# Design review: a minibinder against a mycobacterial short chain dehydrogenase

The target is a short chain dehydrogenase from Mycobacteriaceae.

Target sequence: MATRLGATTWPLDLTDPDGIEAAAEPLVELDVLVHNAGVAYPGRFDDSTPEQWRACFEVNVTGAVALTQALLPALRAARGHVVFINSGAGLNASPGLAAYSASKFAQRAFADSLRADVPELRVTSVHPGRVDTEMQQDLVAYEGGQYDPAKFLKPETVARIVAEVIASPPDAHTHQVVVRPR

Starting binder, the first template: EEDEEEFSALQFFAEFAAITAAFKEFNEEIAANGKRVVYAYPEPDEDSDDFFDFEFRLQLFEAEEDEQ

Backbone model:
Amino acid sequence: MATRLGATTWPLDLTDPDGIEAAAEPLVELDVLVHNAGVAYPGRFDDSTPEQWRACFEVNVTGAVALTQALLPALRAARGHVVFINSGAGLNASPGLAAYSASKFAQRAFADSLRADVPELRVTSVHPGRVDTEMQQDLVAYEGGQYDPAKFLKPETVARIVAEVIASPPDAHTHQVVVRPR
Amino acid sequence: EEDEEEFSALQFFAEFAAITAAFKEFNEEIAANGKRVVYAYPEPDEDSDDFFDFEFRLQLFEAEEDEQ
Repeated sequence: MATRLGATTWPLDLTDPDGIEAAAEPLVELDVLVHNAGVAYPGRFDDSTPEQWRACFEVNVTGAVALTQALLPALRAARGHVVFINSGAGLNASPGLAAYSASKFAQRAFADSLRADVPELRVTSVHPGRVDTEMQQDLVAYEGGQYDPAKFLKPETVARIVAEVIASPPDAHTHQVVVRPR
Repeated sequence: EEDEEEFSALQFFAEFAAITAAFKEFNEEIAANGKRVVYAYPEPDEDSDDFFDFEFRLQLFEAEEDEQ
């Protein structure tokens, strides 16, 4: 007999601490939190703006912190697992991604600190490479390039890897996963 | 050049959303094991002139009761 899956969705404003607390309030016990909310503003450093830098840190860092803090009682109740969908940009800085990469380095530091400070949780940082989307294909074509799907991960591949981390036996604590296209 | 930059920003955003959408395939097994999973993810604001505008959502997946 197939288990039916229930899905409930709430709005979330990662720049609004009161709204974050209200969105988290119905969740009394939570086994897994997946942080997959982020922003990026690609561009060379000399074209970047202070507003873009602040937005990257407000969403990717302090917003993630605030959401985790609001859900911490629910996560503790289940001895839960926090998973950050980070990026290769959180491991190595590349041209054109200064604010984003800085924020993802900081998010990785937050994940490591959370793991150290709240040892009853499991905390995993996942660092995927670039992902194959219709928008990615369109961009390469617009730039006059040839799209090579082997240079990108399928979204299903990333999701499967994360699902396997979530399903890990409770005696295992995966800290970091790095995934590149082959 | 300016259009390419904005398009590239939406590209990262689309990657996050695509990963979340792909989780639907795997959440049935996770929920069947009694786990409650929440995703924080972006959804694009298609009515905005700013390519960087988006809405964030929490989405909870869990097993439903069959009986009613």

Everything here, structures and outcomes alike, is a computed prediction; no binding has been measured.

## 1. A40L + P42M

Both edits fall on the binder's first strand. A40 pairs through its backbone with target V34, N36 and A37, but its small side chain adds little. P42, near the strand's end, has only slight contact with target N36 and A37.

Predicted binding is improved, and the pair becomes part of the template. L40 keeps the backbone pairing with V34 and N36 and now reaches target A37 and L67. M42 rests against A37, G38 and V39. The likely reason is that larger nonpolar side chains cover more of this mostly nonpolar surface, though the two edits are not separated.

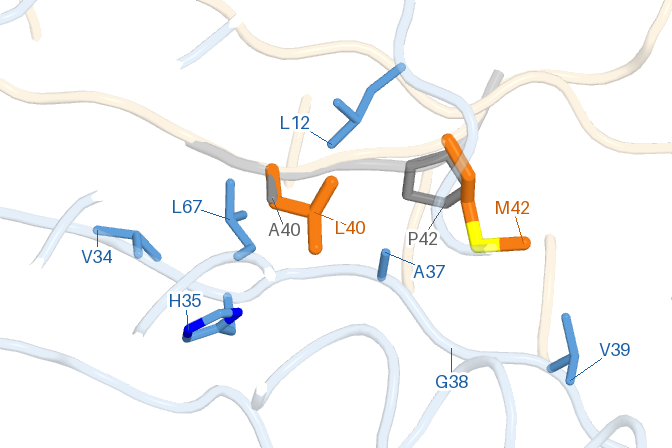
A40L and P42M with target residues L12, V34, H35, A37, G38, V39 and L67; old side chains are gray, new ones orange and the target's residues blue. Throughout, dashed lines are the polar contacts of just the one model drawn; the text counts only contacts that most of the models share.

## 2. R36A + E64L

R36 opens the binder's first strand. Its side chain forms a salt bridge with target E29 and hydrogen-bonds to that residue's backbone, while its own backbone pairs with D31 and V32. E64, late in the second strand, pairs with target R4 through the backbone and lies against R4, L5 and G6.

Predicted binding is unchanged, so the template stays as it was. A36 gives up the contacts with E29 but keeps the backbone pairing, and L64 keeps all of E64's listed contacts. The retained strand pairing may be why so little changes.

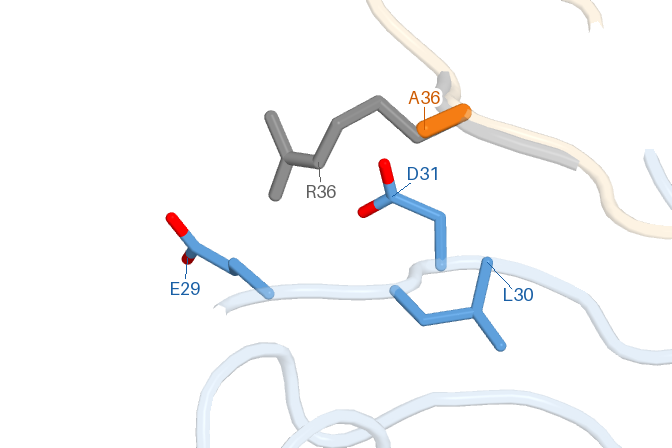
R36A with target residues E29, L30 and D31.

## 3. L58E + A63N

L58 sits mid-strand in the binder's second strand. Its backbone pairs with target W10, and its side chain nestles against W10, L12 and L67. A63, further along, only grazes target T3 and R4.

Predicted binding is strongly reduced, and the edits are dropped. The model no longer places either residue reliably, so there are no new contacts to interpret. A plausible cause is the negative charge put among nonpolar neighbors at position 58, but A63N changes at the same time and cannot be ruled out.

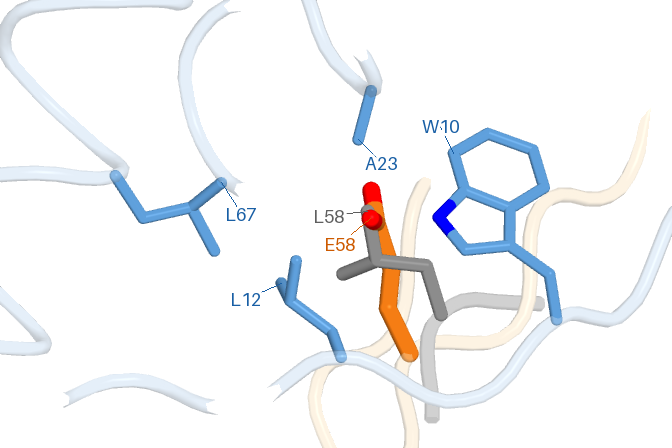
L58E with target residues W10, L12, A23 and L67.

## 4. A31Q + F56M

A31, near the end of the binder's first helix, has a faint contact with target L5. F56, in the second strand, pairs with target L12 through the backbone and fills space beside L12, L14, A37 and V59.

Predicted binding is unchanged, and the template stands. Q31 has no lasting contact with the target. M56 keeps every contact F56 had, which suggests that a long, flexible nonpolar side chain can stand in for the aromatic ring here.

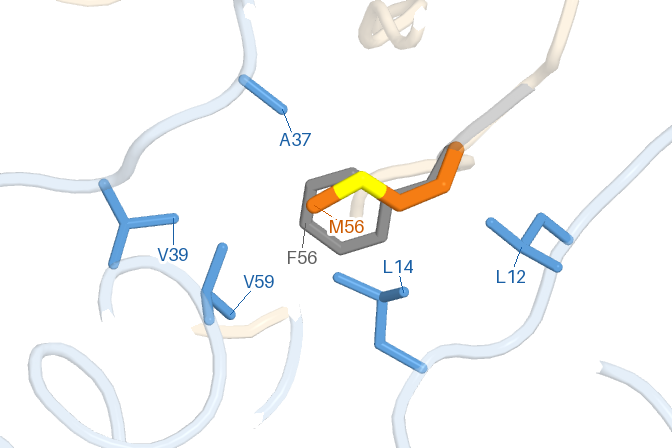
F56M with target residues L12, L14, A37, V39 and V59.

## 5. I30E + E62H

I30, toward the end of the binder's helix, lies against target A163 and I166. E62, in the second strand, meets the target through backbone pairing with G6.

Predicted binding is reduced, and neither edit is kept. H62 preserves the pairing with G6. E30 is left with only light contact with A163, I166 and A167. A charged side chain probably suits this nonpolar patch poorly, although the result belongs to the pair.

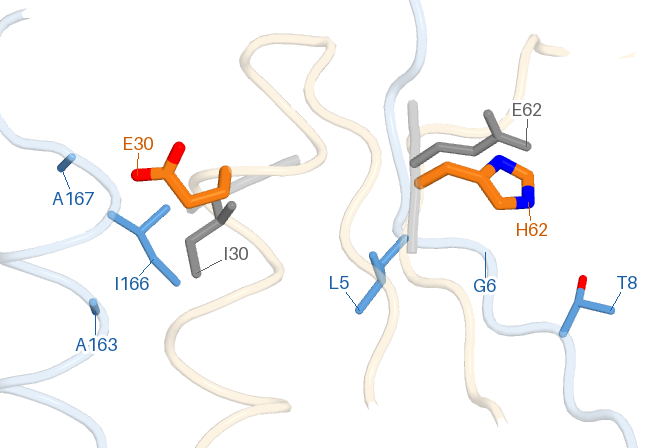
I30E and E62H with target residues L5, G6, T8, A163, I166 and A167.

## 6. F23Y + L58N + A63E

F23, on the binder's helix, sits against target V34, A159 and V162. L58 again offers its backbone pairing with W10 and its nonpolar contacts with W10, L12 and L67. A63 still does no more than brush T3 and R4.

Predicted binding is strongly reduced, and the template is untouched. None of the three new residues is placed with confidence, so the contacts cannot explain the loss. A polar asparagine in L58's nonpolar surroundings is one candidate, but step 3 also changed both 58 and 63, so the two positions remain entangled.

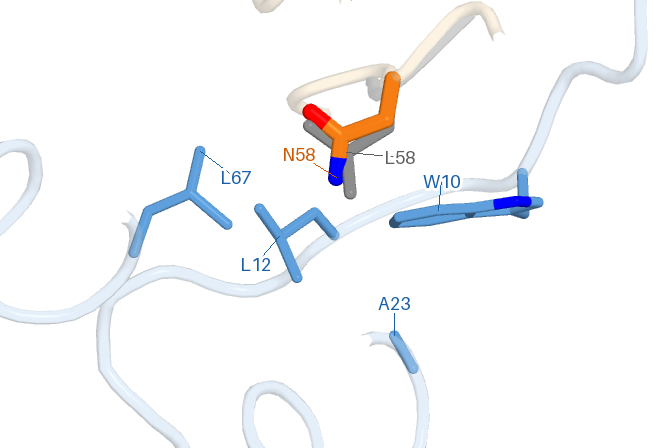
L58N with target residues W10, L12, A23 and L67.

## 7. E15I + F23I + F54M

E15, on the binder's helix, forms a salt bridge with target R130, hydrogen-bonds to Q136 and to the backbone of V131, and lies against R130 and V131. F23 keeps its place beside V34, A159 and V162. F54, in the second strand, leans on target V39.

Predicted binding is reduced, and the edits are set aside. I15 retains only V131, I23 loses V34, and M54 has no stable contact. Isoleucine cannot replace the charge pairing with R130, which may account for part of the loss; the edits are not tested apart.

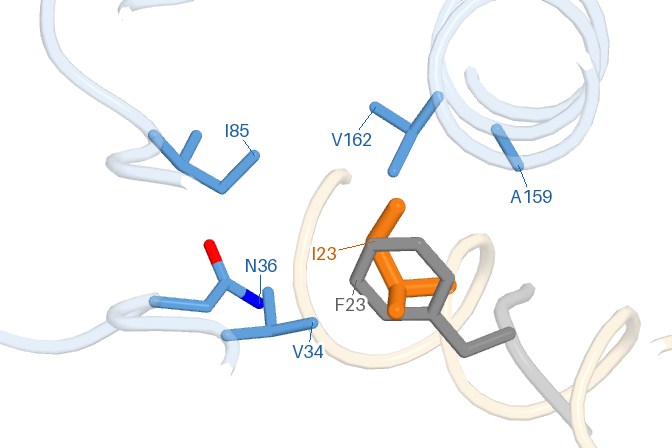
F23I with target residues V34, N36, I85, A159 and V162.

## 8. F54Y + E62Q

F54 is the residue beside target V39, and E62 the one whose backbone pairs with target G6.

Predicted binding is unchanged, and the template carries on as before. Y54 still leans on V39, and Q62 still pairs with G6. Because tyrosine keeps the aromatic ring and E62's listed contact runs through its backbone, a small effect is reasonable.

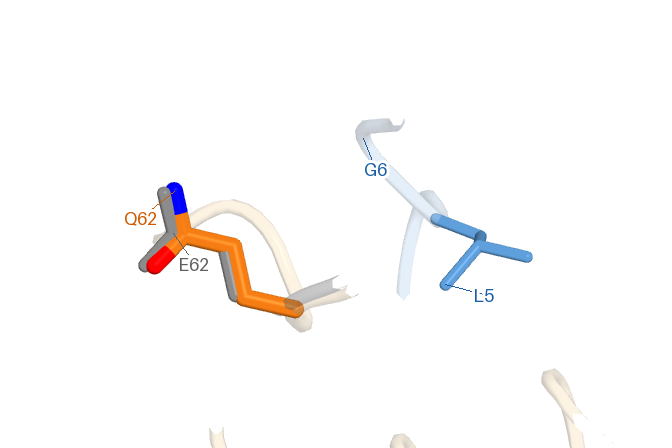
E62Q with target residues L5 and G6.

## 9. F12I + I19L

Both residues lie on the binder's helix. F12 sits among target A40, P42, L97 and Y100, while I19 rests against V158.

Predicted binding is improved, and both edits enter the template. I12 keeps A40 and Y100 but loses P42 and L97. L19 keeps V158 and adds P155, and the neighboring binder residue F23 now meets target I85. Both positions stay nonpolar, but the mix of gained and lost contacts does not clearly explain the improvement.

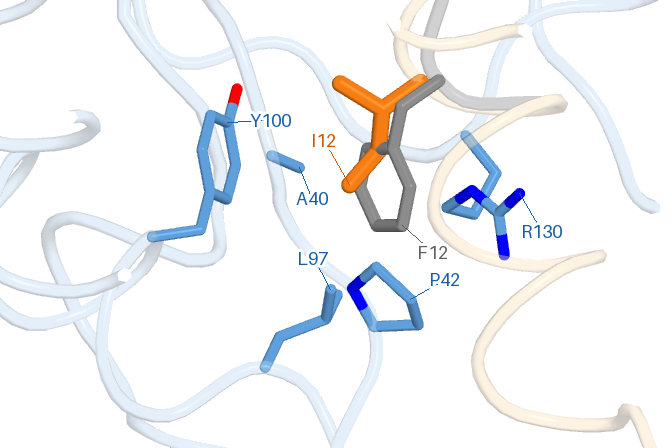
F12I with target residues A40, P42, L97, Y100 and R130.

## 10. R36F + F52W + L60T

R36 now uses its side chain to hydrogen-bond to the backbone of target E29, and its backbone pairs with D31 and V32. F52, in a loop, barely meets target A40. L60, in the second strand, pairs with T8 and lies against W10 and L27.

Predicted binding is reduced, and the template is retained. F36 gains target L27 and L30, and W52 makes faint contact with A40 and P42. T60 keeps the pairing and adds a side-chain hydrogen bond to T8's backbone, but loses L27. Threonine's smaller, more polar side chain may fill this nonpolar spot less well, though three edits share the result.

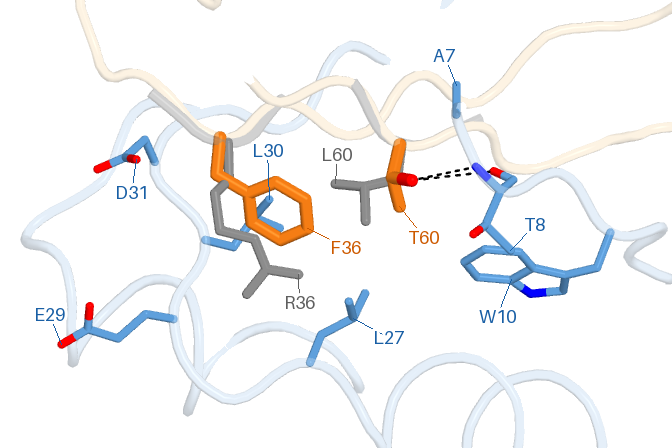
R36F and L60T with target residues A7, T8, W10, L27, E29, L30 and D31.

## 11. F23M + F26E + A63L

F23 now lies against target N36, I85, A159 and V162. One turn along the helix, F26 rests on A159, R160 and A163. A63, in the second strand, makes only slight contact with T3 and R4.

Predicted binding is improved, and all three edits join the template. M23 keeps A159 and V162 but gives up N36 and I85. E26 holds the same three neighbors as F26, while L63 settles against T3 and L5. Leucine's added nonpolar surface may help, but no single edit can be credited.

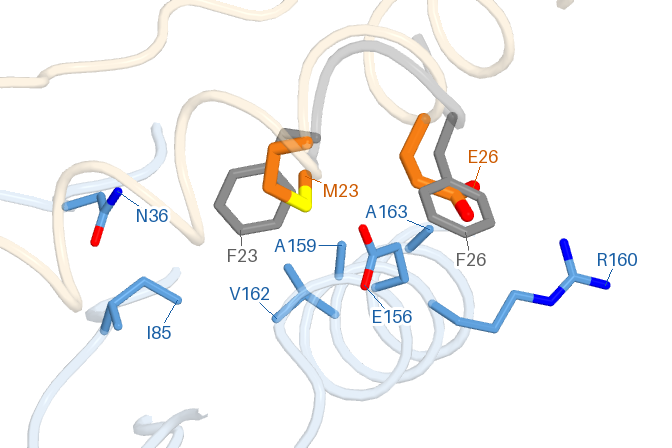
F23M and F26E with target residues N36, I85, E156, A159, R160, V162 and A163.

## 12. S8Q + Q11E

S8, early in the binder's helix, lightly meets target R130. Q11 hydrogen-bonds to R130 and Q136 and lies against both.

Predicted binding is unchanged, so the template remains. Q8 shifts to faint contact with P95 and G96. E11 forms a salt bridge with R130 and keeps its hydrogen bond to Q136, but the binder's E15 loses its own salt bridge with R130. One acid may simply be taking over from the other.

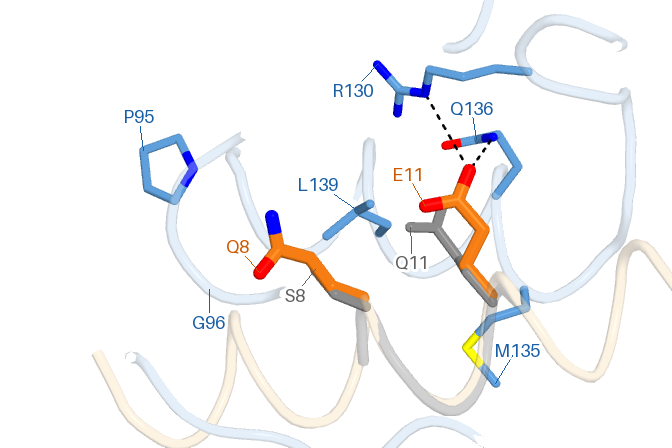
S8Q and Q11E with target residues P95, G96, R130, M135, Q136 and L139.

## 13. K35Y + Q59E

K35, in the loop before the binder's first strand, lies against target D31, close to the like-charged R122, and its side chain hydrogen-bonds to the backbone of I166. Q59, in the second strand, sits against T9.

Predicted binding is strongly reduced, and the edits go no further. Y35 still meets D31 and now I166, but the hydrogen bond is gone. E59 stays against T9. Losing lysine's positive charge beside D31 could contribute, yet these modest contact changes do not explain so large a drop.

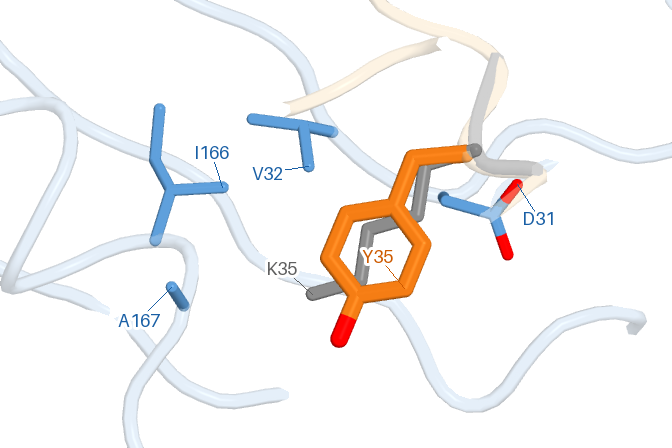
K35Y with target residues D31, V32, I166 and A167.

## 14. I12Q + F16L + L19W

All three edits are on the binder's helix. I12 lies against target A40, L97 and Y100. F16 nestles beside N36, A37 and G38, with a backbone hydrogen bond to N36. L19 contacts I85, V158 and A159.

Predicted binding is strongly reduced, and the template is kept. Q12 has only weak contact with S87, L97 and Y100, and L16 retains N36 alone. W19 reaches N36, I85, P155, V158 and V162, including a hydrogen bond to N36, yet this does not rescue the design. Polar glutamine in a largely nonpolar site is one likely cost among three untested separately.

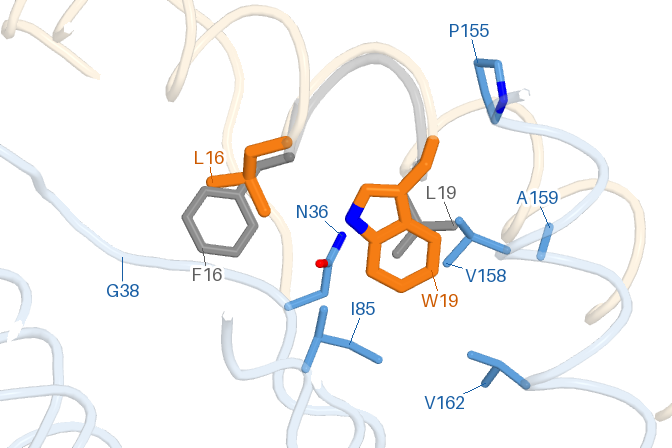
F16L and L19W with target residues N36, G38, I85, P155, V158, A159 and V162.

## 15. F13Y + E64V

F13, on the binder's helix, rests on target V39 and A40. E64 pairs with R4 through the backbone, forms a salt bridge with it and lies against G6.

Predicted binding is unchanged, and the template is not replaced. Y13 keeps its neighbors and adds a side-chain hydrogen bond to A40's backbone. V64 keeps the pairing and lies against R4, without the salt bridge. The gain and loss of polar contacts may roughly offset.

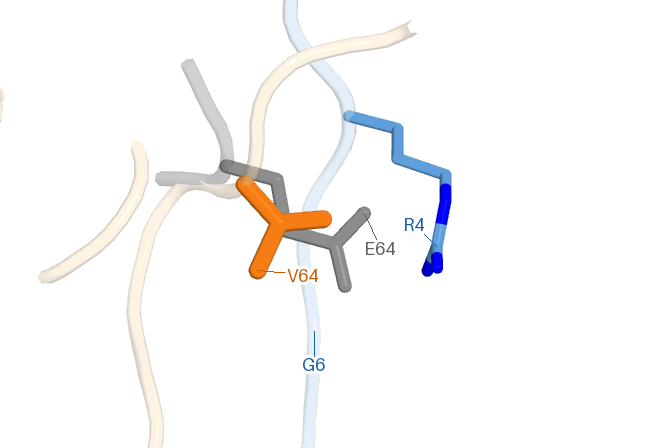
E64V with target residues R4 and G6.

## The final design

The last template carries A40L, P42M, F12I, I19L, F23M, F26E and A63L. Its predicted binding is far better than the starting design's, and its interface is modelled with confidence.

Final binder sequence: EEDEEEFSALQIFAEFAALTAAMKEENEEIAANGKRVVYLYMEPDEDSDDFFDFEFRLQLFELEEDEQ

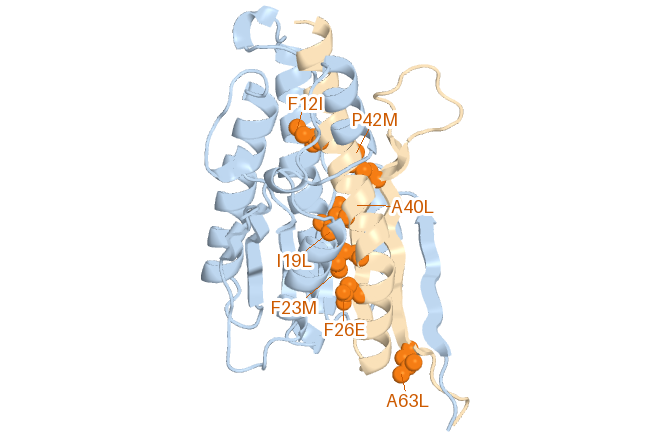
The whole final complex, with the target pale blue, the binder pale orange and the side chains that differ from the start shown as orange spheres.

## What this target wants from a binder

The predictions favor two binder strands that pair with the target's exposed strand edges, backed by a largely nonpolar helix face. In the first strand, L40 and M42 suit the surface around target A37. In the second, a nonpolar residue at 58 looks important beside W10, L12 and L67: both polar replacements coincide with severe losses, though position 63 changed each time. Position 56 accepts phenylalanine or methionine, and leucine is the safer choice at 60.

On the helix, the best design has isoleucine at 12, leucine at 19 and methionine at 23. Keep phenylalanine at 16 and isoleucine at 30, and avoid glutamine at 12 or glutamate at 30. Tryptophan at 19 is doubtful, despite its many contacts. E15 is worth keeping for target R130, and glutamate is tolerated at 26 beside R160.

Positions 36, 62 and 64 meet the target largely through their backbones and accept some changes, but losses in combined edits mean that freedom has limits. Leave K35 and Q59 alone until each is tested singly.